Side-chain substitutions in a minibinder against RelE

The target is the addiction module toxin RelE from Bacteroidota: MESFTLKQIDEIEGKQKIYKLEIDDKCLFDDFEDEIEKRGQYSDELATIYAHIEDFANNKTLPQTKFRILNKGVKNDKIKEYEFKSKHLRIYGIKAPSGQIIIMGGYKKTQKKDINRLKNIKAIYIKTL

The starting design is a 63-residue minibinder: MKFTPEDEAEIAEIVADMKAKNKAAIARGEYFSSLNANPDLTADESAERWVRIRMRIKKKRRQ

Backbone model:
Amino acid sequence: MESFTLKQIDEIEGKQKIYKLEIDDKCLFDDFEDEIEKRGQYSDELATIYAHIEDFANNKTLPQTKFRILNKGVKNDKIKEYEFKSKHLRIYGIKAPSGQIIIMGGYKKTQKKDINRLKNIKAIYIKTL
Amino acid sequence: MKFTPEDEAEIAEIVADMKAKNKAAIARGEYFSSLNANPDLTADESAERWVRIRMRIKKKRRQ
């Protein structure tokens, strides 16, 4: 049985609180951030995505080049799945009754696999609410 | 995240440099970068926000 905990992302300042998901005391988003910062190559892209997440948290509209809804038009799915984009990075989250939640990050090259993983985590998490 | 006075001094130095570069670019008739994606922020405000975000990420890892 997975244990889910929401932690606020302190690096994001805005009108809405943005959370990250811990699963069994492990946070996929933190692991991704650590990888990006250790490698260094895309550290600036990560900071730019954080700025876009802050804009999102302040109820600003983001262009399609920076942000998209993954389940747009999906019938009977009220839990929005979204991604923030940079040239090489993708950051995935959901809008749940519990709040705005960042689930995981990944690279553009693996986005199909990562989106499937996001959908699986979403399905399990929503059932615990 | 709360920055130390030393962190705030470093931020101020980096931001001052970016503001000077923005001002020089305006004087040359150049357009601002995509860092100003939020229409409620000036280019200088956007740059400071970005620098503060970068600093928060760096400080989190050193904790």

The site on RelE is mostly helical. Target residues A47, Y50 and A51 form a small nonpolar patch beside T48 and H52. Around it lie many acidic residues, including E11, E13, E33, D34, E37, D44, E45, E54 and D55, while nearby target loops carry K60, K66 and K87. The binder faces this surface mainly with its second helix and the loop before it.

Every structure and every verdict on binding here comes from computation, not measurement. Each round makes substitutions in the running best binder, which is replaced only when a variant does better.

Round 1 makes I53V/R54Y in the second helix. Binder I53 rests on target A47, Y50 and A51, while R54 touches target A47 and forms salt bridges with E37 and D44. Predicted affinity after I53V/R54Y stands below that of the running best. The variant has no reliable pose. Less nonpolar contact or the loss of positive charge could be responsible.

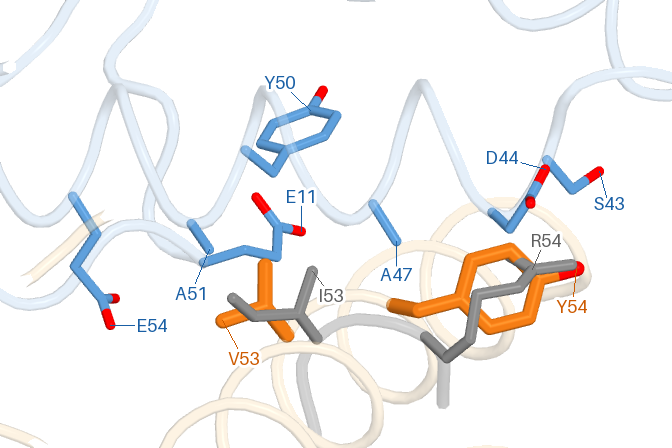
I53V/R54Y near target D44, A47, Y50 and A51, with old side chains gray, new ones orange and target residues blue. Each close-up shows one of several predicted models, with close polar atoms joined by dashes; the description keeps to bonds found in a majority of the models.

Round 2 makes S34G in the binder's loop, where the serine has no lasting target contact. With S34G present, the binder's grip is expected to stay about the same. Glycine makes no lasting contact either, so the side chain seems to matter little here.

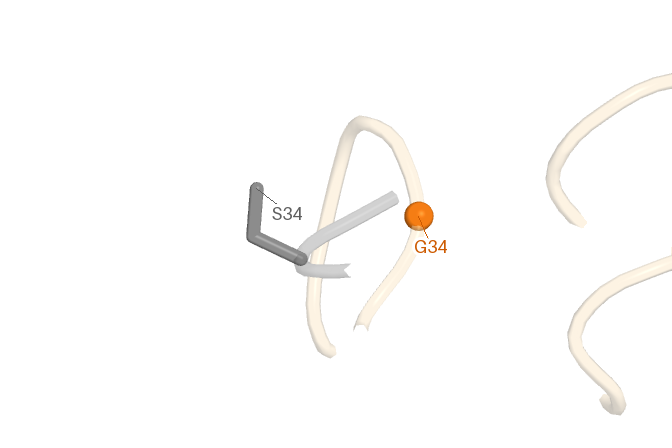
S34G, with no target residue close enough to be drawn.

Round 3 tries R61D. Binder R61 forms a salt bridge with target D34, hydrogen-bonds to its backbone and lies against target E37. The R61D variant is predicted to bind far less tightly than the running best. No dependable pose emerges, but placing a negative charge beside acidic residues probably turns attraction into repulsion.

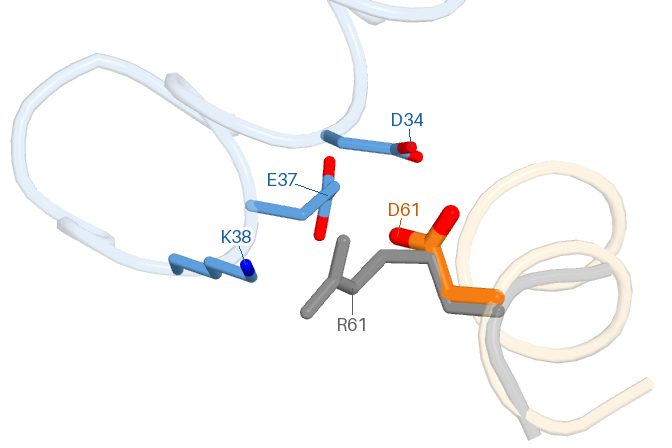
R61D beside target D34, E37 and K38.

Round 4 tries I57W, at an isoleucine that sits against target E37, A47 and Y50. Computed affinity after I57W falls below that of the running best. The binder cannot be placed with confidence, perhaps because tryptophan is too bulky for the space between the helices.

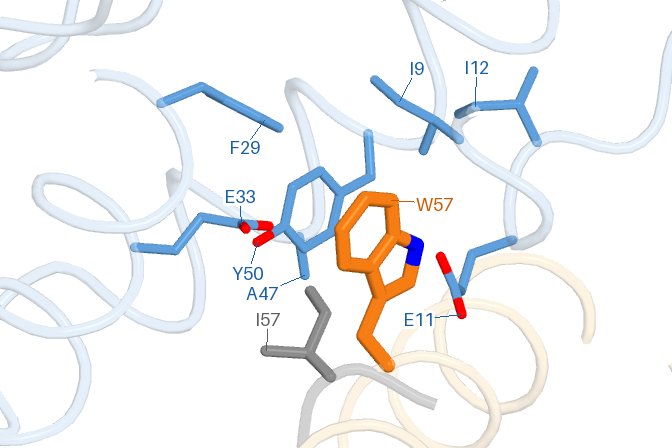
I57W among target residues including E11, E33, A47 and Y50.

Round 5 combines F32Y/S34G/V51A/K58L, at binder positions that have no persistent target contact. With these present, the binder's hold is predicted to tighten greatly, and the variant becomes the running best. Of the new residues, only G34 reaches the target, grazing T48. Binder K21 gains a salt bridge to target D44 as R54 loses its own, and R61 loses its hydrogen bond to the target backbone. These shifts do not readily explain so large a gain, and no single substitution can take the credit.

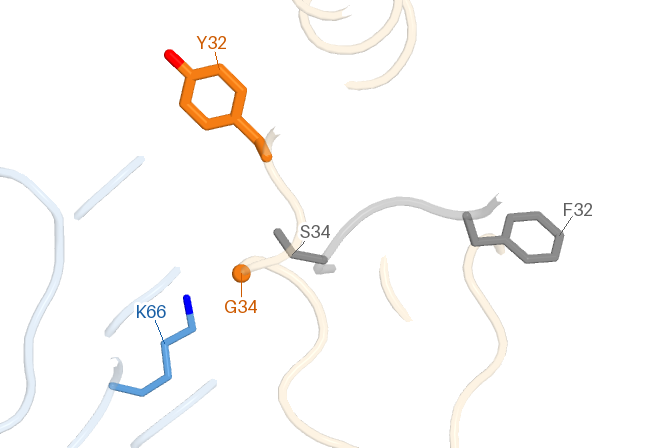
S34G and F32Y, shown with target K66.

Round 6 makes N38H/W50S. Binder N38 hydrogen-bonds to target D55, and W50 covers target D44, A47 and T48, hydrogen-bonding to the last. The variant is expected to bind about as well as the running best, and is not kept. H38 only brushes target D55, K60 and K66, and S50 scarcely reaches target A47. Binder D40 loses its salt bridge, but Y32 and S33 pick up target D44 and E45, which may offset the losses.

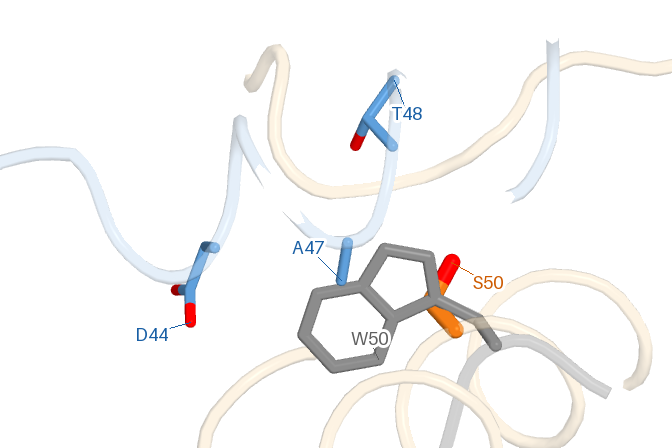
W50S beside target D44, A47 and T48.

Round 7 tries R49W. Binder R49 lies on target A51 and forms salt bridges with E54 and D55. Modelled affinity after R49W stands far below that of the running best. There is no trustworthy pose, but the likely cause is that a rigid, neutral ring cannot replace those charge pairs.

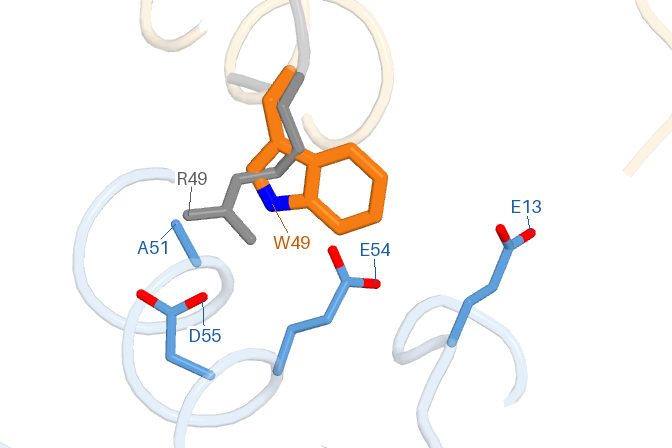
R49W laid onto the earlier design's pose, near target E13, A51, E54 and D55.

Round 8 tries K60L. The binder's K60 pairs with target E11, D30 and E33, though it also sits near the positive K20. With K60L present, the binder's hold is predicted to loosen sharply. The binder adopts a different pose, with L60 against target A47 and T48. This suggests that the lysine's charge helps position the helix.

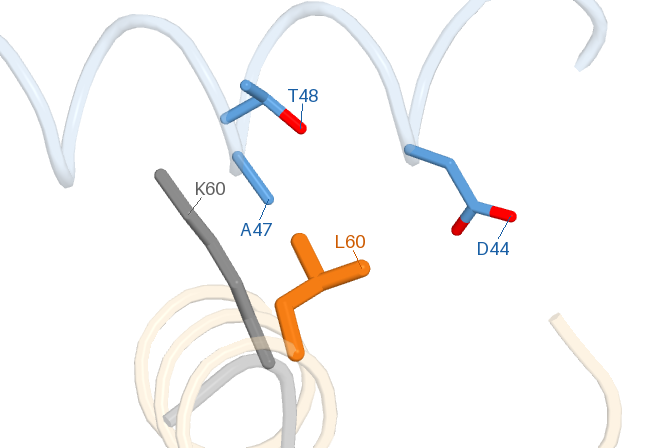
K60L with the old binder laid onto the new pose, near target D44, A47 and T48.

Round 9 makes I53A, at the isoleucine covering target A47, Y50 and A51. The I53A variant is expected to bind far less tightly than the running best. It has no convincing pose. Alanine is probably too short to cover the nonpolar patch, a reading that also fits the valine in round 1.

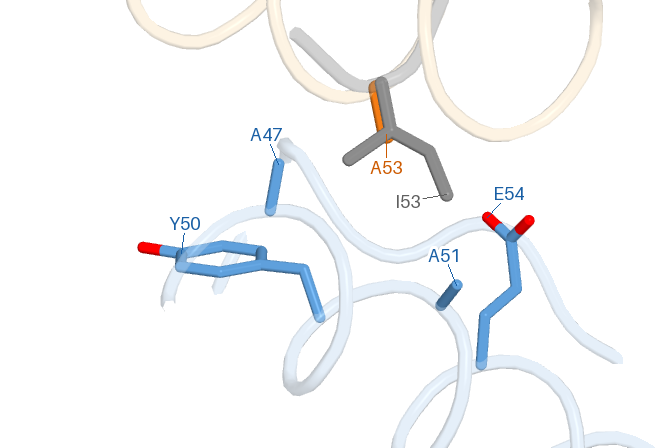
I53A laid onto the earlier design's pose, facing target A47, Y50, A51 and E54.

Round 10 makes Y31E, at a loop tyrosine with no regular target contact. Predicted affinity after Y31E stands above that of the running best, so the substitution is carried forward. E31 makes only glancing contact with target K66. Attraction between their opposite charges is plausible, although the evidence is thin.

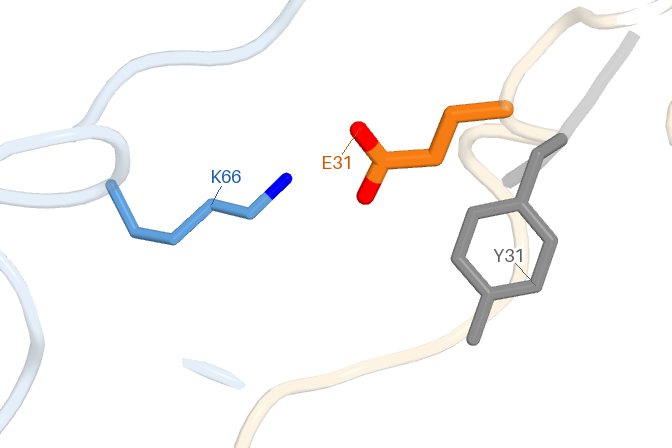
Y31E near target K66.

Round 11 pairs K21Y/R61H. Binder K21, in the first helix, forms a salt bridge with target D44, while R61 pairs with target D34 and leans on E37. With both substitutions present, the binder's hold is expected to weaken greatly. The pose is uncertain. Each removes a positive charge facing an acidic residue, so either or both may be responsible.

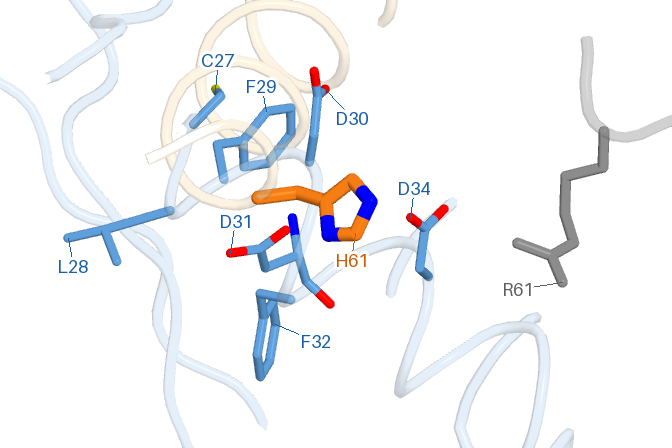
R61H laid onto the earlier design's pose, with target residues including D30, D31 and D34.

Round 12 makes S33P/W50V. The backbone of binder S33 hydrogen-bonds to target T48, and W50 still spans target D44, A47 and T48. The variant is predicted to bind more tightly than the running best and takes its place. P33 settles against target E45 and K87, and V50 against target A47. Binder Y32 and N36 gain contacts with target D44 and K66, while binder N38 and D40 lose contacts. A stiffer loop and a smaller neighbor may fit the surface better, but their contributions cannot be separated.

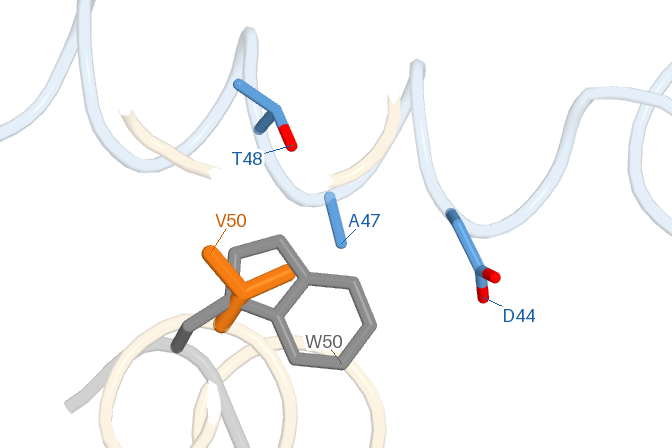
W50V beside target D44, A47 and T48.

Round 13 combines Y32N/A37H/R49I/R61N. Binder Y32 hydrogen-bonds to target D44, and A37 grazes target K66. R49 pairs with target E54 and D55, and R61 with target D34. Computed affinity after these substitutions lies far below that of the running best. H37 meets target A51 and H52, but N32 and N61 make only faint contacts and I49 makes none that last. Losing the arginines' salt bridges is a likely cause, in keeping with rounds 3 and 7.

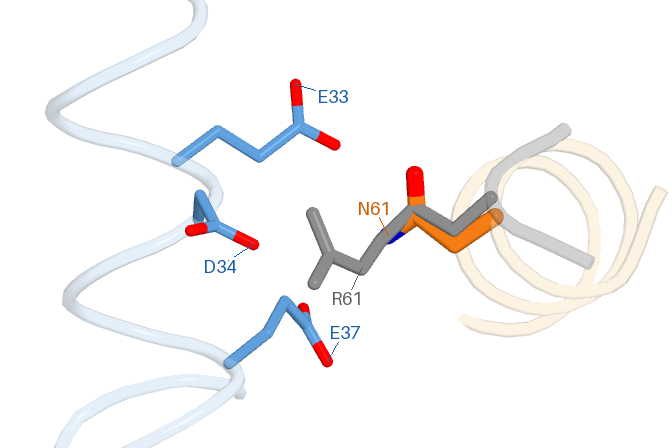
R61N beside target E33, D34 and E37.

Round 14 combines K21N/Y32R/R54E/L58E. Binder K21 and Y32 both engage target D44, R54 pairs with target E37 and touches A47, and L58 skims target E37. With this set present, the binder's hold is predicted to loosen greatly. The binder's new E54 hydrogen-bonds to target S43, while the other new residues have no stable partner. Lost salt bridges and glutamates facing an acidic surface probably share the blame.

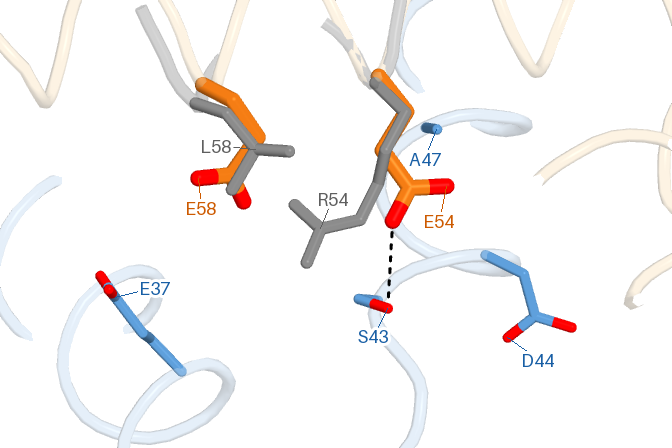
R54E and L58E near target E37, S43, D44 and A47.

Round 15 tries G34L, at a glycine whose backbone now hydrogen-bonds to target T48. The G34L variant is expected to bind less tightly than the running best. Binder L34 and M18 come to rest on target D44, but the T48 bond disappears, Y32 leaves target D44, and P33 leaves target E45. The larger side chain appears to disturb the way the loop sits.

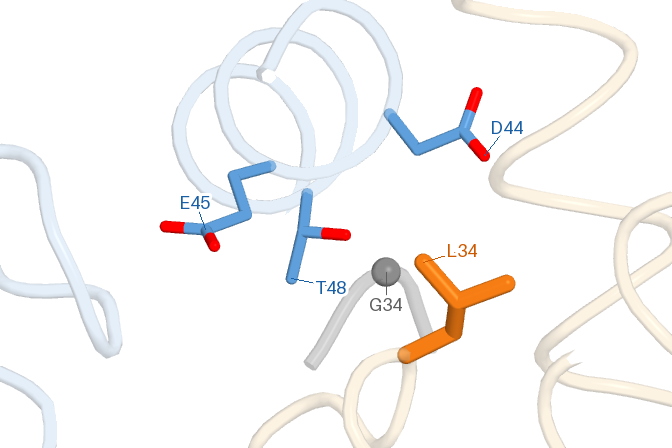
G34L near target D44, E45 and T48.

Round 16 tries K60R, at a binder lysine now paired with target D10 and E11. Predicted affinity after K60R stands about level with that of the running best, and lysine stays. R60 forms salt bridges with target E11 and E33, and binder R61 also reaches E33. Taken with round 8, this suggests that either positive side chain will serve.

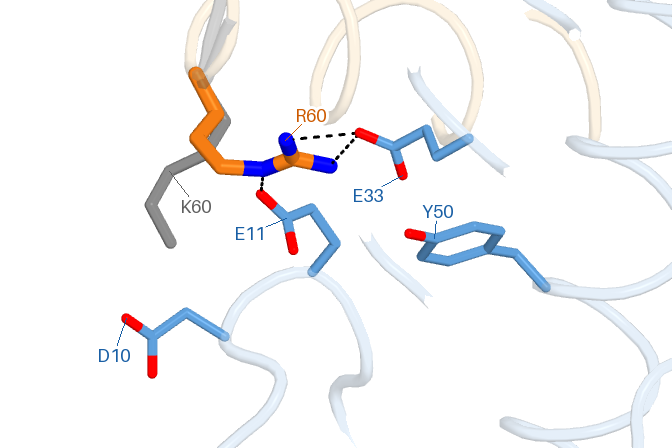
K60R among target D10, E11, E33 and Y50.

Round 17 makes A47I at the binder's own A47, a second-helix residue with no sustained target contact. With A47I present, the binder's hold is predicted to tighten, and this becomes the running best. I47 does not engage the target either. However, binder N36 and A37 gain hydrogen bonds to target H52, while some loop contacts with target D44, K66 and K87 fade. The effect may be indirect, through a shift in the loop.

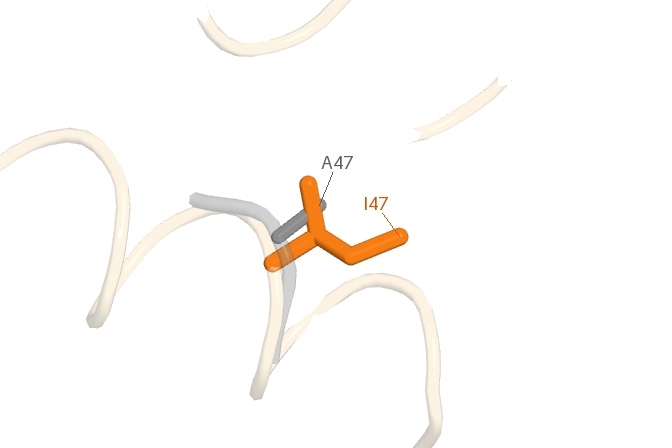
A47I, with no target residue close enough to be drawn.

Round 18 makes Y32F/N36T. Binder Y32 hydrogen-bonds to target D44, and N36 touches target A51 and hydrogen-bonds to H52 and D55. The variant is expected to bind about as well as the running best, and is not kept. F32 lies against target D44, T36 only brushes target A51 and H52, and binder G34 loses its bond to T48. Gains elsewhere, including a salt bridge from binder R54 to target D44, may compensate.

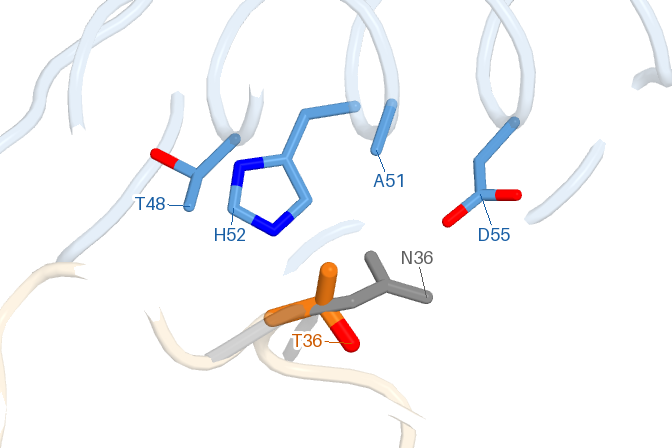
N36T near target T48, A51, H52 and D55.

The overall best is the design from round 17: MKFTPEDEAEIAEIVADMKAKNKAAIARGEEYPGLNANPDLTADESIERVARIRMRILKKRRQ

It carries Y31E/F32Y/S33P/S34G/A47I/W50V/V51A/K58L. It is predicted to bind far more tightly than the starting design, and its interface is modelled with confidence.

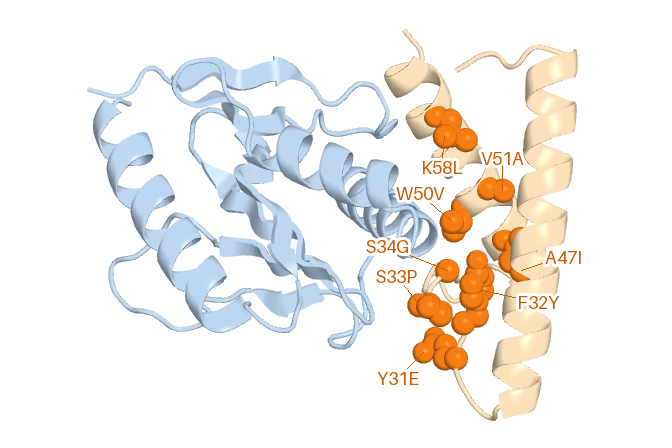
The whole final complex, with the target pale blue, the binder pale orange and side chains that differ from the start as orange spheres.

Against this target, the predictions favor a helix with a compact nonpolar center and positive edges. Binder I53 and I57 cover the patch around target A47 and Y50, and isoleucine is the best of the side chains tried at both positions. Around them, binder R49 pairs with target E54 and D55, R61 with target D34, and a lysine or arginine at 60 with target E11 and E33. Binder K21 and R54 fit the same pattern, though they are changed only alongside other residues, as does R56, which goes untested.

The predictions leave more freedom in and around the binder's loop. They favor glutamate at 31, proline at 33 together with valine at 50, glycine over leucine at 34, and isoleucine at 47. They argue against shrinking position 53, crowding 57 with a large ring, removing the positive charge at 49, 60 or 61, and pointing acidic side chains at the target's acidic rim.